The target was methylated-DNA--protein-cysteine methyltransferase, a DNA repair protein that removes alkyl groups from guanine. The binding site lay mainly along a helix near its C-terminus and the neighboring loops.

Target sequence: MINSTYYSSPIGEILLVSKDNNLIGAWFEGQKHFLSTINEELMENEDEILFKAKSWLSRYFSGEKPNINELDLKPEGTDFRCDVWHILCEIPYGETVTYKEIADKIAQKRGIDKMSAQAVGGAVGHNPISIIIPCHRVVGSDGSLTGYAGGLDKKIFLLKHENPEF

Starting nanobody: QVQLVESGGGLVQPGGSLRLSCAASGITLDNVWVGWYRQAPGKQRELVARSFGERYTNYADSVKGRFTISRDNDKSTVYLQMNSLKPEDTAVYYCNIFHINPETLKAEDSWGQGTQVTVSS

Residues are numbered sequentially along each chain, not by an antibody scheme. All structures and changes in binding described here were predicted, not measured.

The site comprised the target's helical residues F61, L152, D153, I156, F157, K160 and H161, and its loop residues P10, I11, D142 to T146, and F166. Every substitution was made in the nanobody. Each candidate was built from and compared with the reference, the best design so far, which was initially the starting nanobody.

## Candidate 1: F52Y and I100Y

The predicted effect of F52Y with I100Y on binding was detrimental. In CDR2, Y52 kept phenylalanine's contacts with target I11 and F157, and in CDR3, Y100 kept isoleucine's with target L145, L152 and I156. Elsewhere, binder W33 and R55 lost hydrogen bonds to the target backbone. Both substitutions brought hydroxyl groups to nonpolar surfaces, a possible cost, but neither could be blamed individually.

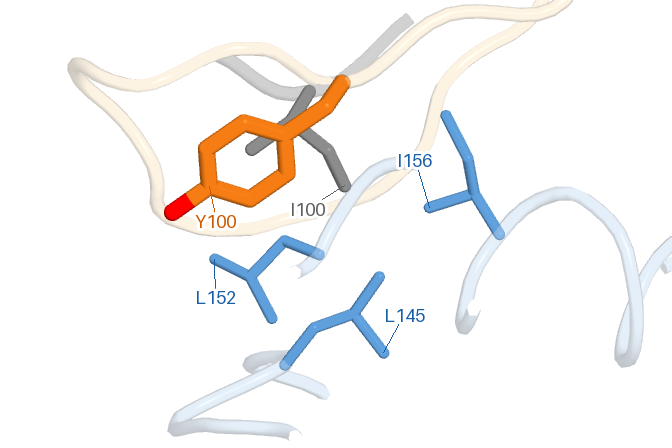
I100Y beside target L145, L152 and I156, with the old side chain gray, the new one orange and target residues blue. In every panel, a dashed line is a polar contact in that particular model; the text follows the consensus of the predictions, so the two can differ.

## Candidate 2: W33D and F52I

With W33D and F52I, the candidate was predicted to bind far less well than the reference. No reliable complex emerged. In CDR1, W33 had rested against target F157 and K160 and hydrogen-bonded to the backbone of I156, while binder F52 had covered target I11 and F157. Removing both aromatic side chains and adding a charge plausibly left this hydrophobic patch poorly covered.

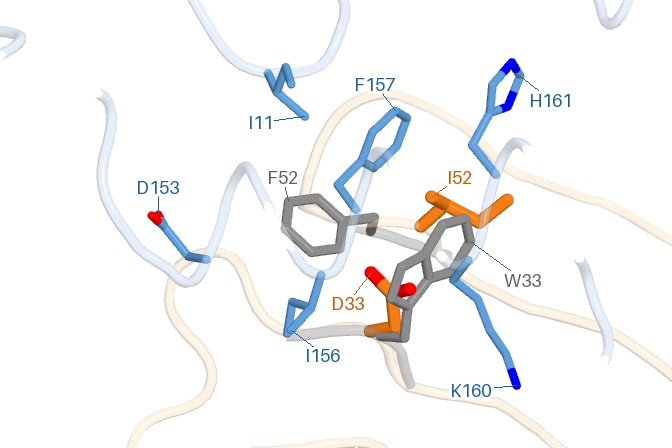
W33D and F52I overlaid on the reference pose, near target I11, I156, F157 and K160.

## Candidate 3: W33F and I100L

After W33F and I100L, predicted affinity was about the same, and the reference stayed. F33 still met target F157 and K160 but lacked the indole NH that had bonded to the backbone of I156. L100 kept isoleucine's partners. Binder R55 gained a salt bridge to target E13, while binder Y56 lost its hydrogen bond to target H161. The substitutions may have been individually harmless or may have offset each other.

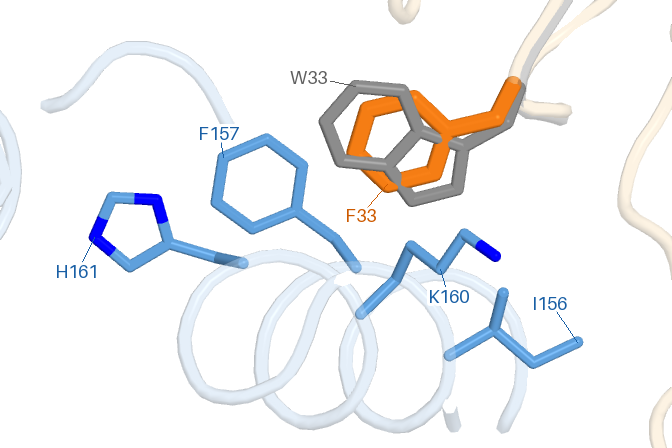
W33F beside target I156, F157, K160 and H161.

## Candidate 4: L105G

L105G had a detrimental effect on predicted binding. This CDR3 position kept its backbone hydrogen bond with target L145, which needs no side chain. However, leucine's contact with target T146 disappeared, and binder I100 lost touch with target L152. Glycine's flexibility and lack of a side chain may have loosened the loop.

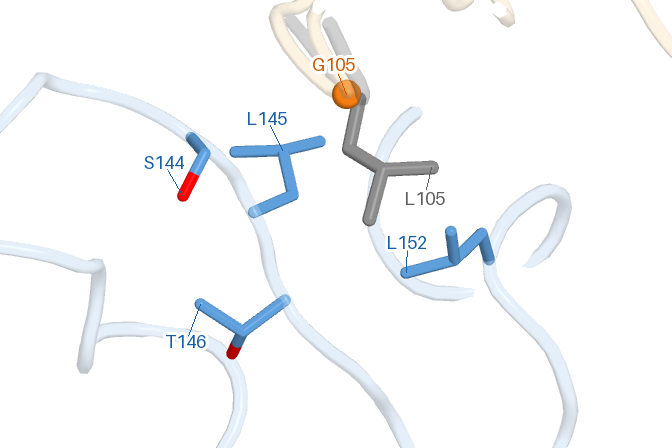
L105G beside target S144, L145, T146 and L152.

## Candidate 5: R50A and K106P

A candidate carrying R50A and K106P roughly matched the reference in predicted binding and was not adopted. In CDR2, R50 had only grazed target K160, and alanine made no lasting contact. In CDR3, K106 had lain along target D142, G143 and S144, hydrogen-bonding to the D142 backbone, whereas proline merely brushed S144. Binder W33 and L105 also lost their hydrogen bonds. New contacts may have compensated: binder Y37 and L47 reached target P164, and binder A107 reached target L145.

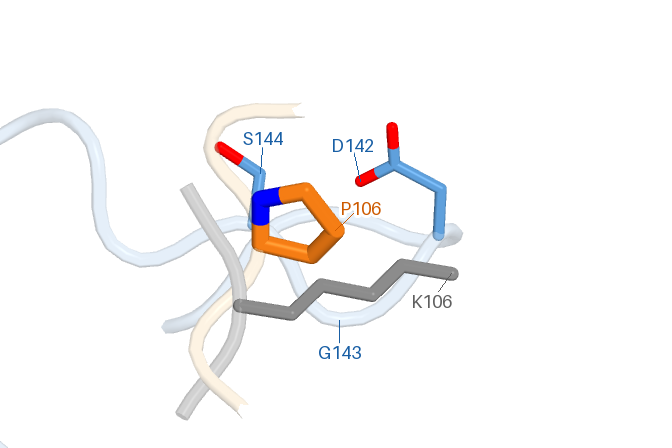
K106P beside target D142, G143 and S144.

## Candidate 6: F98L and A107E

F98L and A107E were introduced together, and predicted affinity worsened. Both lay in CDR3. L98 retained phenylalanine's contacts with target I156 and K160 but lost F166, which E107 now leaned against more fully than alanine had. Placing a carboxylate beside that nonpolar ring may have been costly, although the pairing left the cause uncertain.

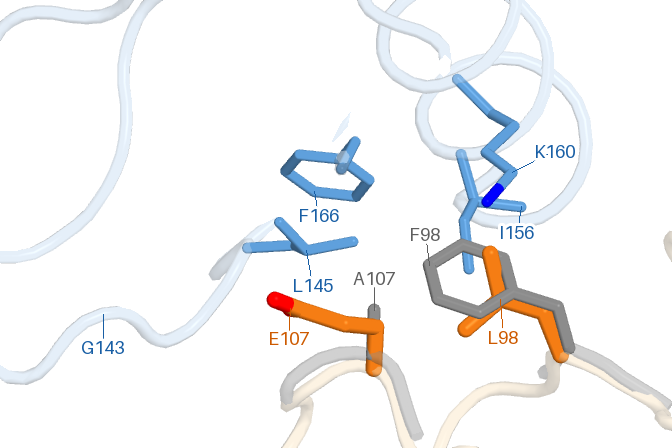
F98L and A107E near target L145, I156, K160 and F166.

## Candidate 7: R55S and F98L

The modelled effect of R55S with F98L was favorable, and this candidate became the reference. In CDR2, serine gave up arginine's hydrogen bonds to target S8 and the S9 backbone, so these were evidently dispensable. L98 again touched target I156 and K160, while binder A107 settled against target I156 and F166. The smaller leucine may have made room for it, but neither substitution was tested alone.

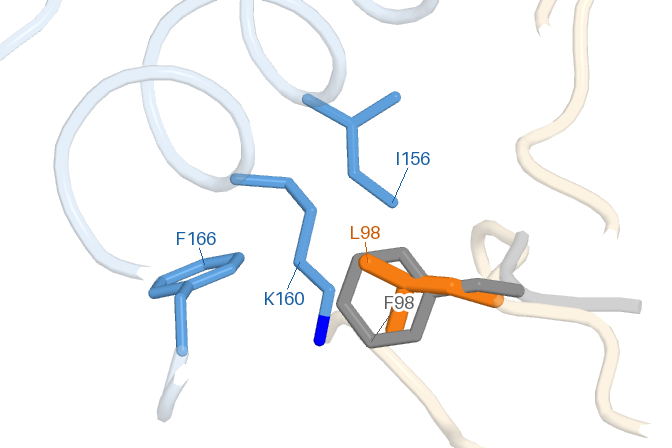
F98L beside target I156, K160 and F166.

## Candidate 8: Y56R

With Y56R, the reference remained by far the better predicted binder. The candidate could not be placed reliably on the target. In CDR2, Y56 had lain against target P10 and F157 while hydrogen-bonding to H161 and the backbone of F61. Flexible, charged arginine probably could not reproduce this combination of a flat ring and a well-placed hydroxyl.

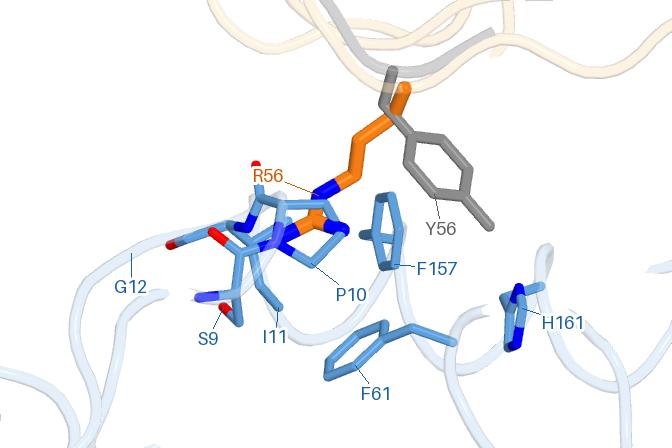
Y56R overlaid on the reference pose, near target P10, F61, F157 and H161.

## Candidate 9: F52A and L98V

Following F52A and L98V, predicted affinity fell sharply. The model found no convincing bound arrangement. F52 had covered target I11 and F157, and L98 had reached target I156 and K160. Shortening both side chains probably removed hydrophobic contact in separate parts of the site, in unknown shares.

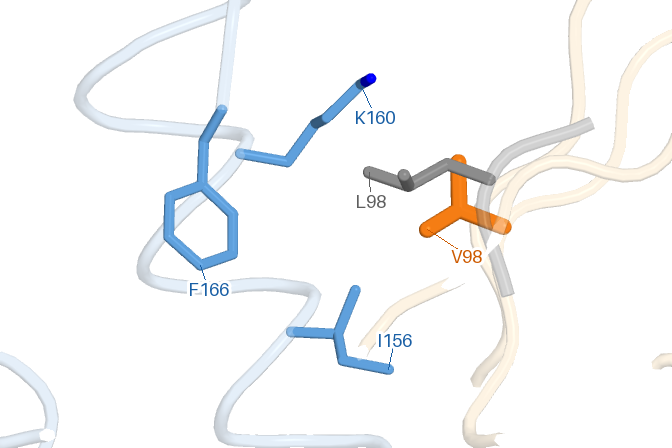
L98V beside target I156, K160 and F166.

## Candidate 10: Y56I

The effect of Y56I on computed binding was unfavorable. Isoleucine preserved the contacts with target P10 and F157 but could not hydrogen-bond to F61 or H161. Binder W33 also lost its bond to the target backbone. Considered alongside arginine's larger penalty, this suggested that tyrosine contributed through both its nonpolar surface and its hydroxyl.

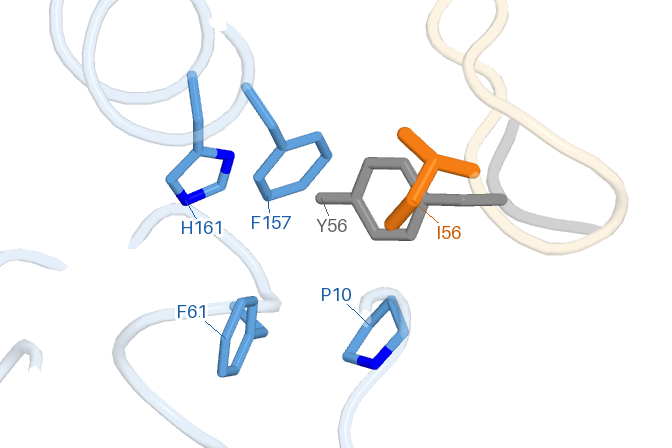
Y56I beside target P10, F61, F157 and H161.

## Candidate 11: L98Y and L105Y

Adding L98Y and L105Y left the candidate far behind the reference in predicted binding. Y98 kept leucine's partners and added contact with target F166, including a hydrogen bond to its backbone. Binder D109 also gained a salt bridge to target K160. However, binder A107 lost target I156 and F166, and Y105 kept its backbone bond to target L145 but lost T146. The bulkier rings may have disturbed the fit of CDR3 despite the new polar bonds.

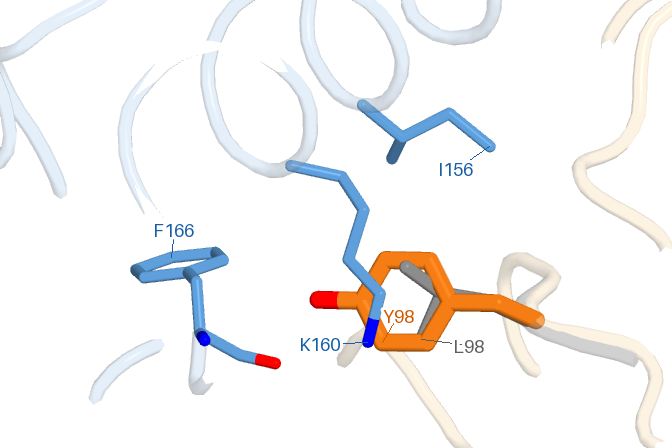
L98Y beside target I156, K160 and F166.

## Candidate 12: L98M and I100Y

With L98M and I100Y, predicted affinity worsened greatly. M98 added target F166 to leucine's contacts, and Y100 still met target L145, L152 and I156. Binder Y37 and L47 reached target P164, but binder N31 lost target D153, binder L105 lost target T146, and binder W33 lost its hydrogen bond. Tyrosine at 100 had also accompanied the decline in candidate 1, hinting at excess bulk, though it was never isolated.

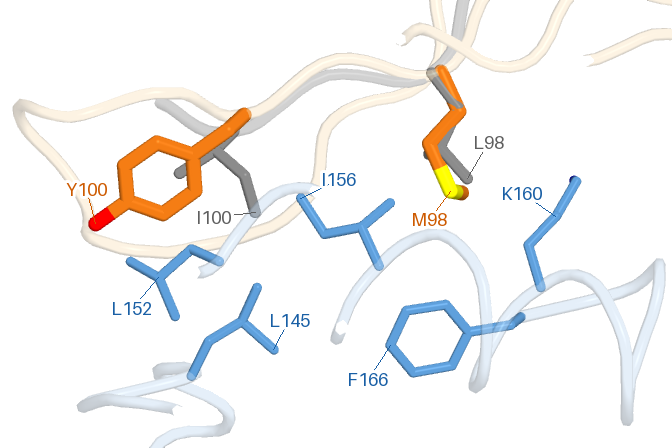
I100Y and L98M near target L145, L152, I156, K160 and F166.

## Candidate 13: L98K and I100W

The predicted effect of L98K with I100W was strongly detrimental. No dependable binding mode was obtained. Lysine introduced a positive charge where leucine had touched target I156 and the like-charged K160. Tryptophan put a large ring system where isoleucine had fitted among target L145, L152 and I156. Either could have disrupted the interface.

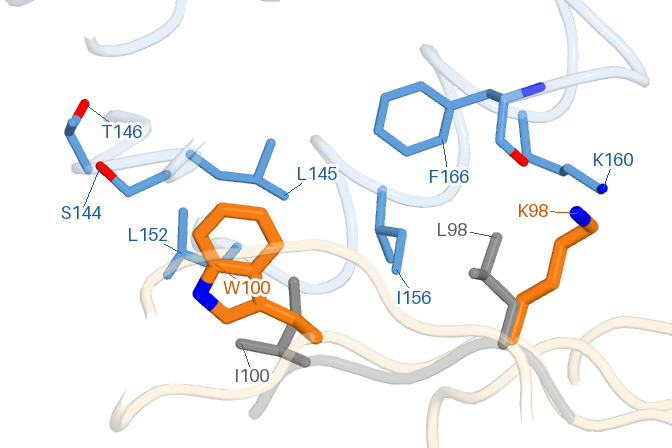
I100W and L98K overlaid on the reference pose, near target L145, L152, I156 and K160.

## Candidate 14: A107V

With A107V in place, the reference was still the better predicted binder. Valine kept alanine's contacts with target I156 and F166 and added L145. The contacts therefore did not explain the decline, although a branched side chain may have been awkward in a space suited to a methyl group.

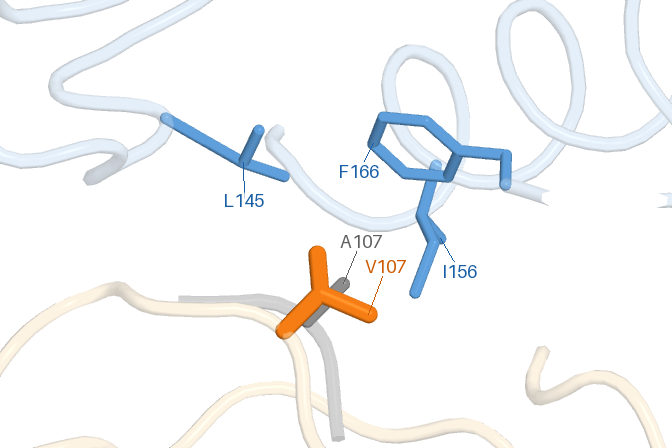
A107V beside target L145, I156 and F166.

## Candidate 15: T104N and A107D

After T104N and A107D, computed affinity dropped steeply. The complex could not be modelled with confidence. In CDR3, T104 had only skimmed target S144, whereas A107 had nestled against target I156 and F166. A charge on that hydrophobic surface seemed the likelier cause, consistent with candidate 6, but T104N could not be excluded.

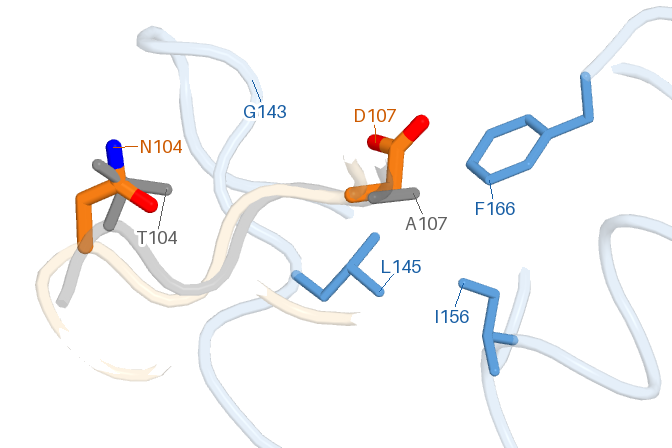
A107D and T104N with target G143, L145, I156 and F166.

## Candidate 16: L98I and T104V

L98I with T104V had a strongly unfavorable effect on predicted binding. V104, like threonine, scarcely reached target S144. I98 kept target K160 but lost I156, while binder A107 lost target F166, binder N31 lost target D153, and binder W33 lost its hydrogen bond. Isoleucine branches closer to the backbone than leucine and may have fitted less well, though valine at 104 could also have altered the loop.

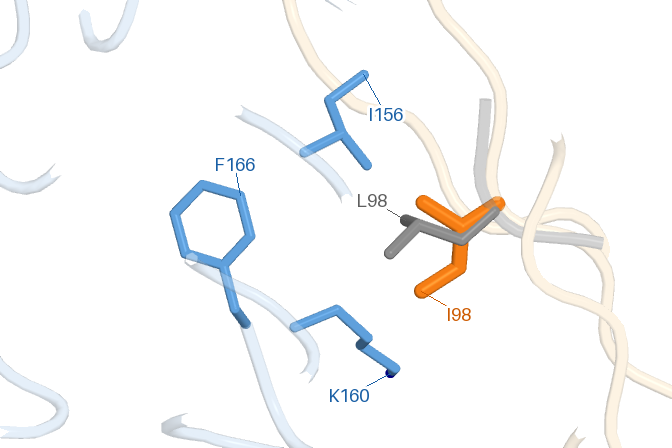
L98I beside target I156, K160 and F166.

## Candidate 17: I100L

With I100L, the candidate outperformed the reference in predicted binding and replaced it. Leucine kept target L152 and I156 but released L145. Binder W33 lost its hydrogen bond, binder L105 lost target T146, and binder K106 loosened against target D142. These losses did not explain the gain; leucine's shape may simply have suited the helix surface better. The same substitution had given no net benefit in candidate 3, with W33F and an earlier reference.

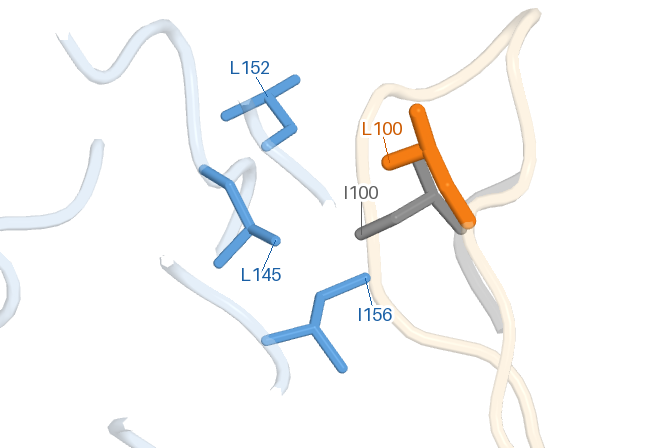
I100L beside target L145, L152 and I156.

## Candidate 18: R50H and Y56R

R50H and Y56R were combined, and predicted affinity declined severely. H50 made only glancing contact with target K160, where arginine had grazed both K160 and H161. R56 touched target F157 and bonded to the F61 backbone, but lost tyrosine's contact with P10 and its hydrogen bond to H161. A new bond from binder Y37 to target K160 did not make up the difference. Given candidate 8, Y56R was the likelier cause.

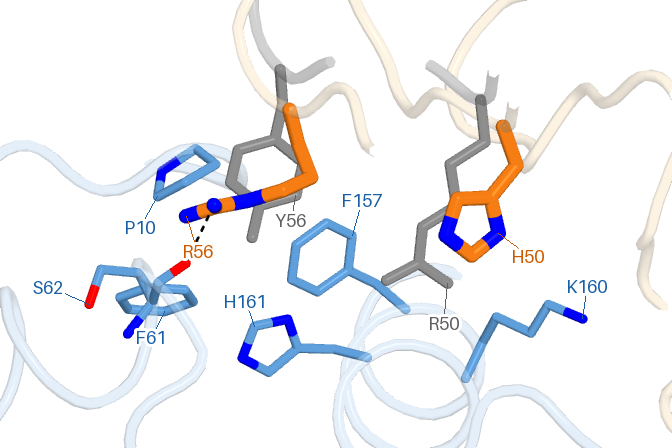
Y56R and R50H near target P10, F61, F157, K160 and H161.

## The resulting design

Candidate 17 was the best overall, carrying R55S, F98L and I100L. It was predicted to bind far better than the starting nanobody, with a confidently modelled interface.

Final nanobody: QVQLVESGGGLVQPGGSLRLSCAASGITLDNVWVGWYRQAPGKQRELVARSFGESYTNYADSVKGRFTISRDNDKSTVYLQMNSLKPEDTAVYYCNILHLNPETLKAEDSWGQGTQVTVSS

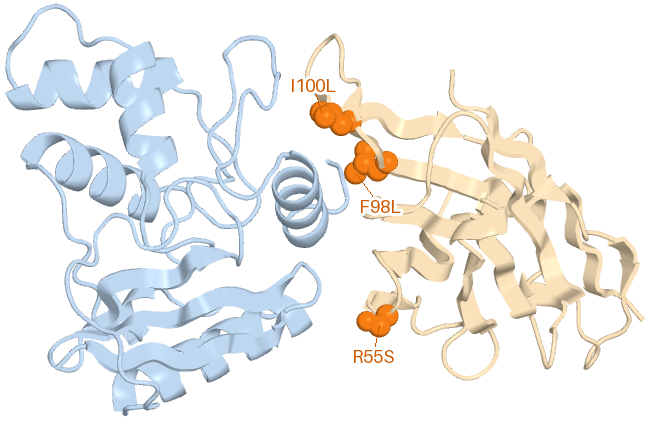
The whole final complex, with the target pale blue, the binder pale orange and side chains that differ from the start as orange spheres.

## What the target wanted from a binder

The predictions favored aromatic side chains around target F157. Binder W33 covered target I156, F157, K160 and H161, and binder F52 covered target I11 and F157, although neither position was varied alone. The evidence was clearest for binder Y56, whose ring met target P10 and F157 and which hydrogen-bonded to H161 and the F61 backbone.

Around target L152, I156 and F166, the predictions favored modestly sized nonpolar side chains: leucine at binder positions 98 and 100, and alanine at 107. Binder L105 and K106 held the target's loop through hydrogen bonds to the backbones of L145 and D142, with leucine preferred over glycine at 105. Binder position 55 needed no steady target contact.

The predictions argued against arginine or isoleucine at binder position 56, and valine at 107. Evidence from paired substitutions also discouraged shrinking the aromatics at 33 and 52 together, large rings at 100, replacing leucine at 98, and charges at 33, 98 or 107. Additional contacts did not reliably improve predicted binding, and a close fit to the hydrophobic surface appeared to matter more.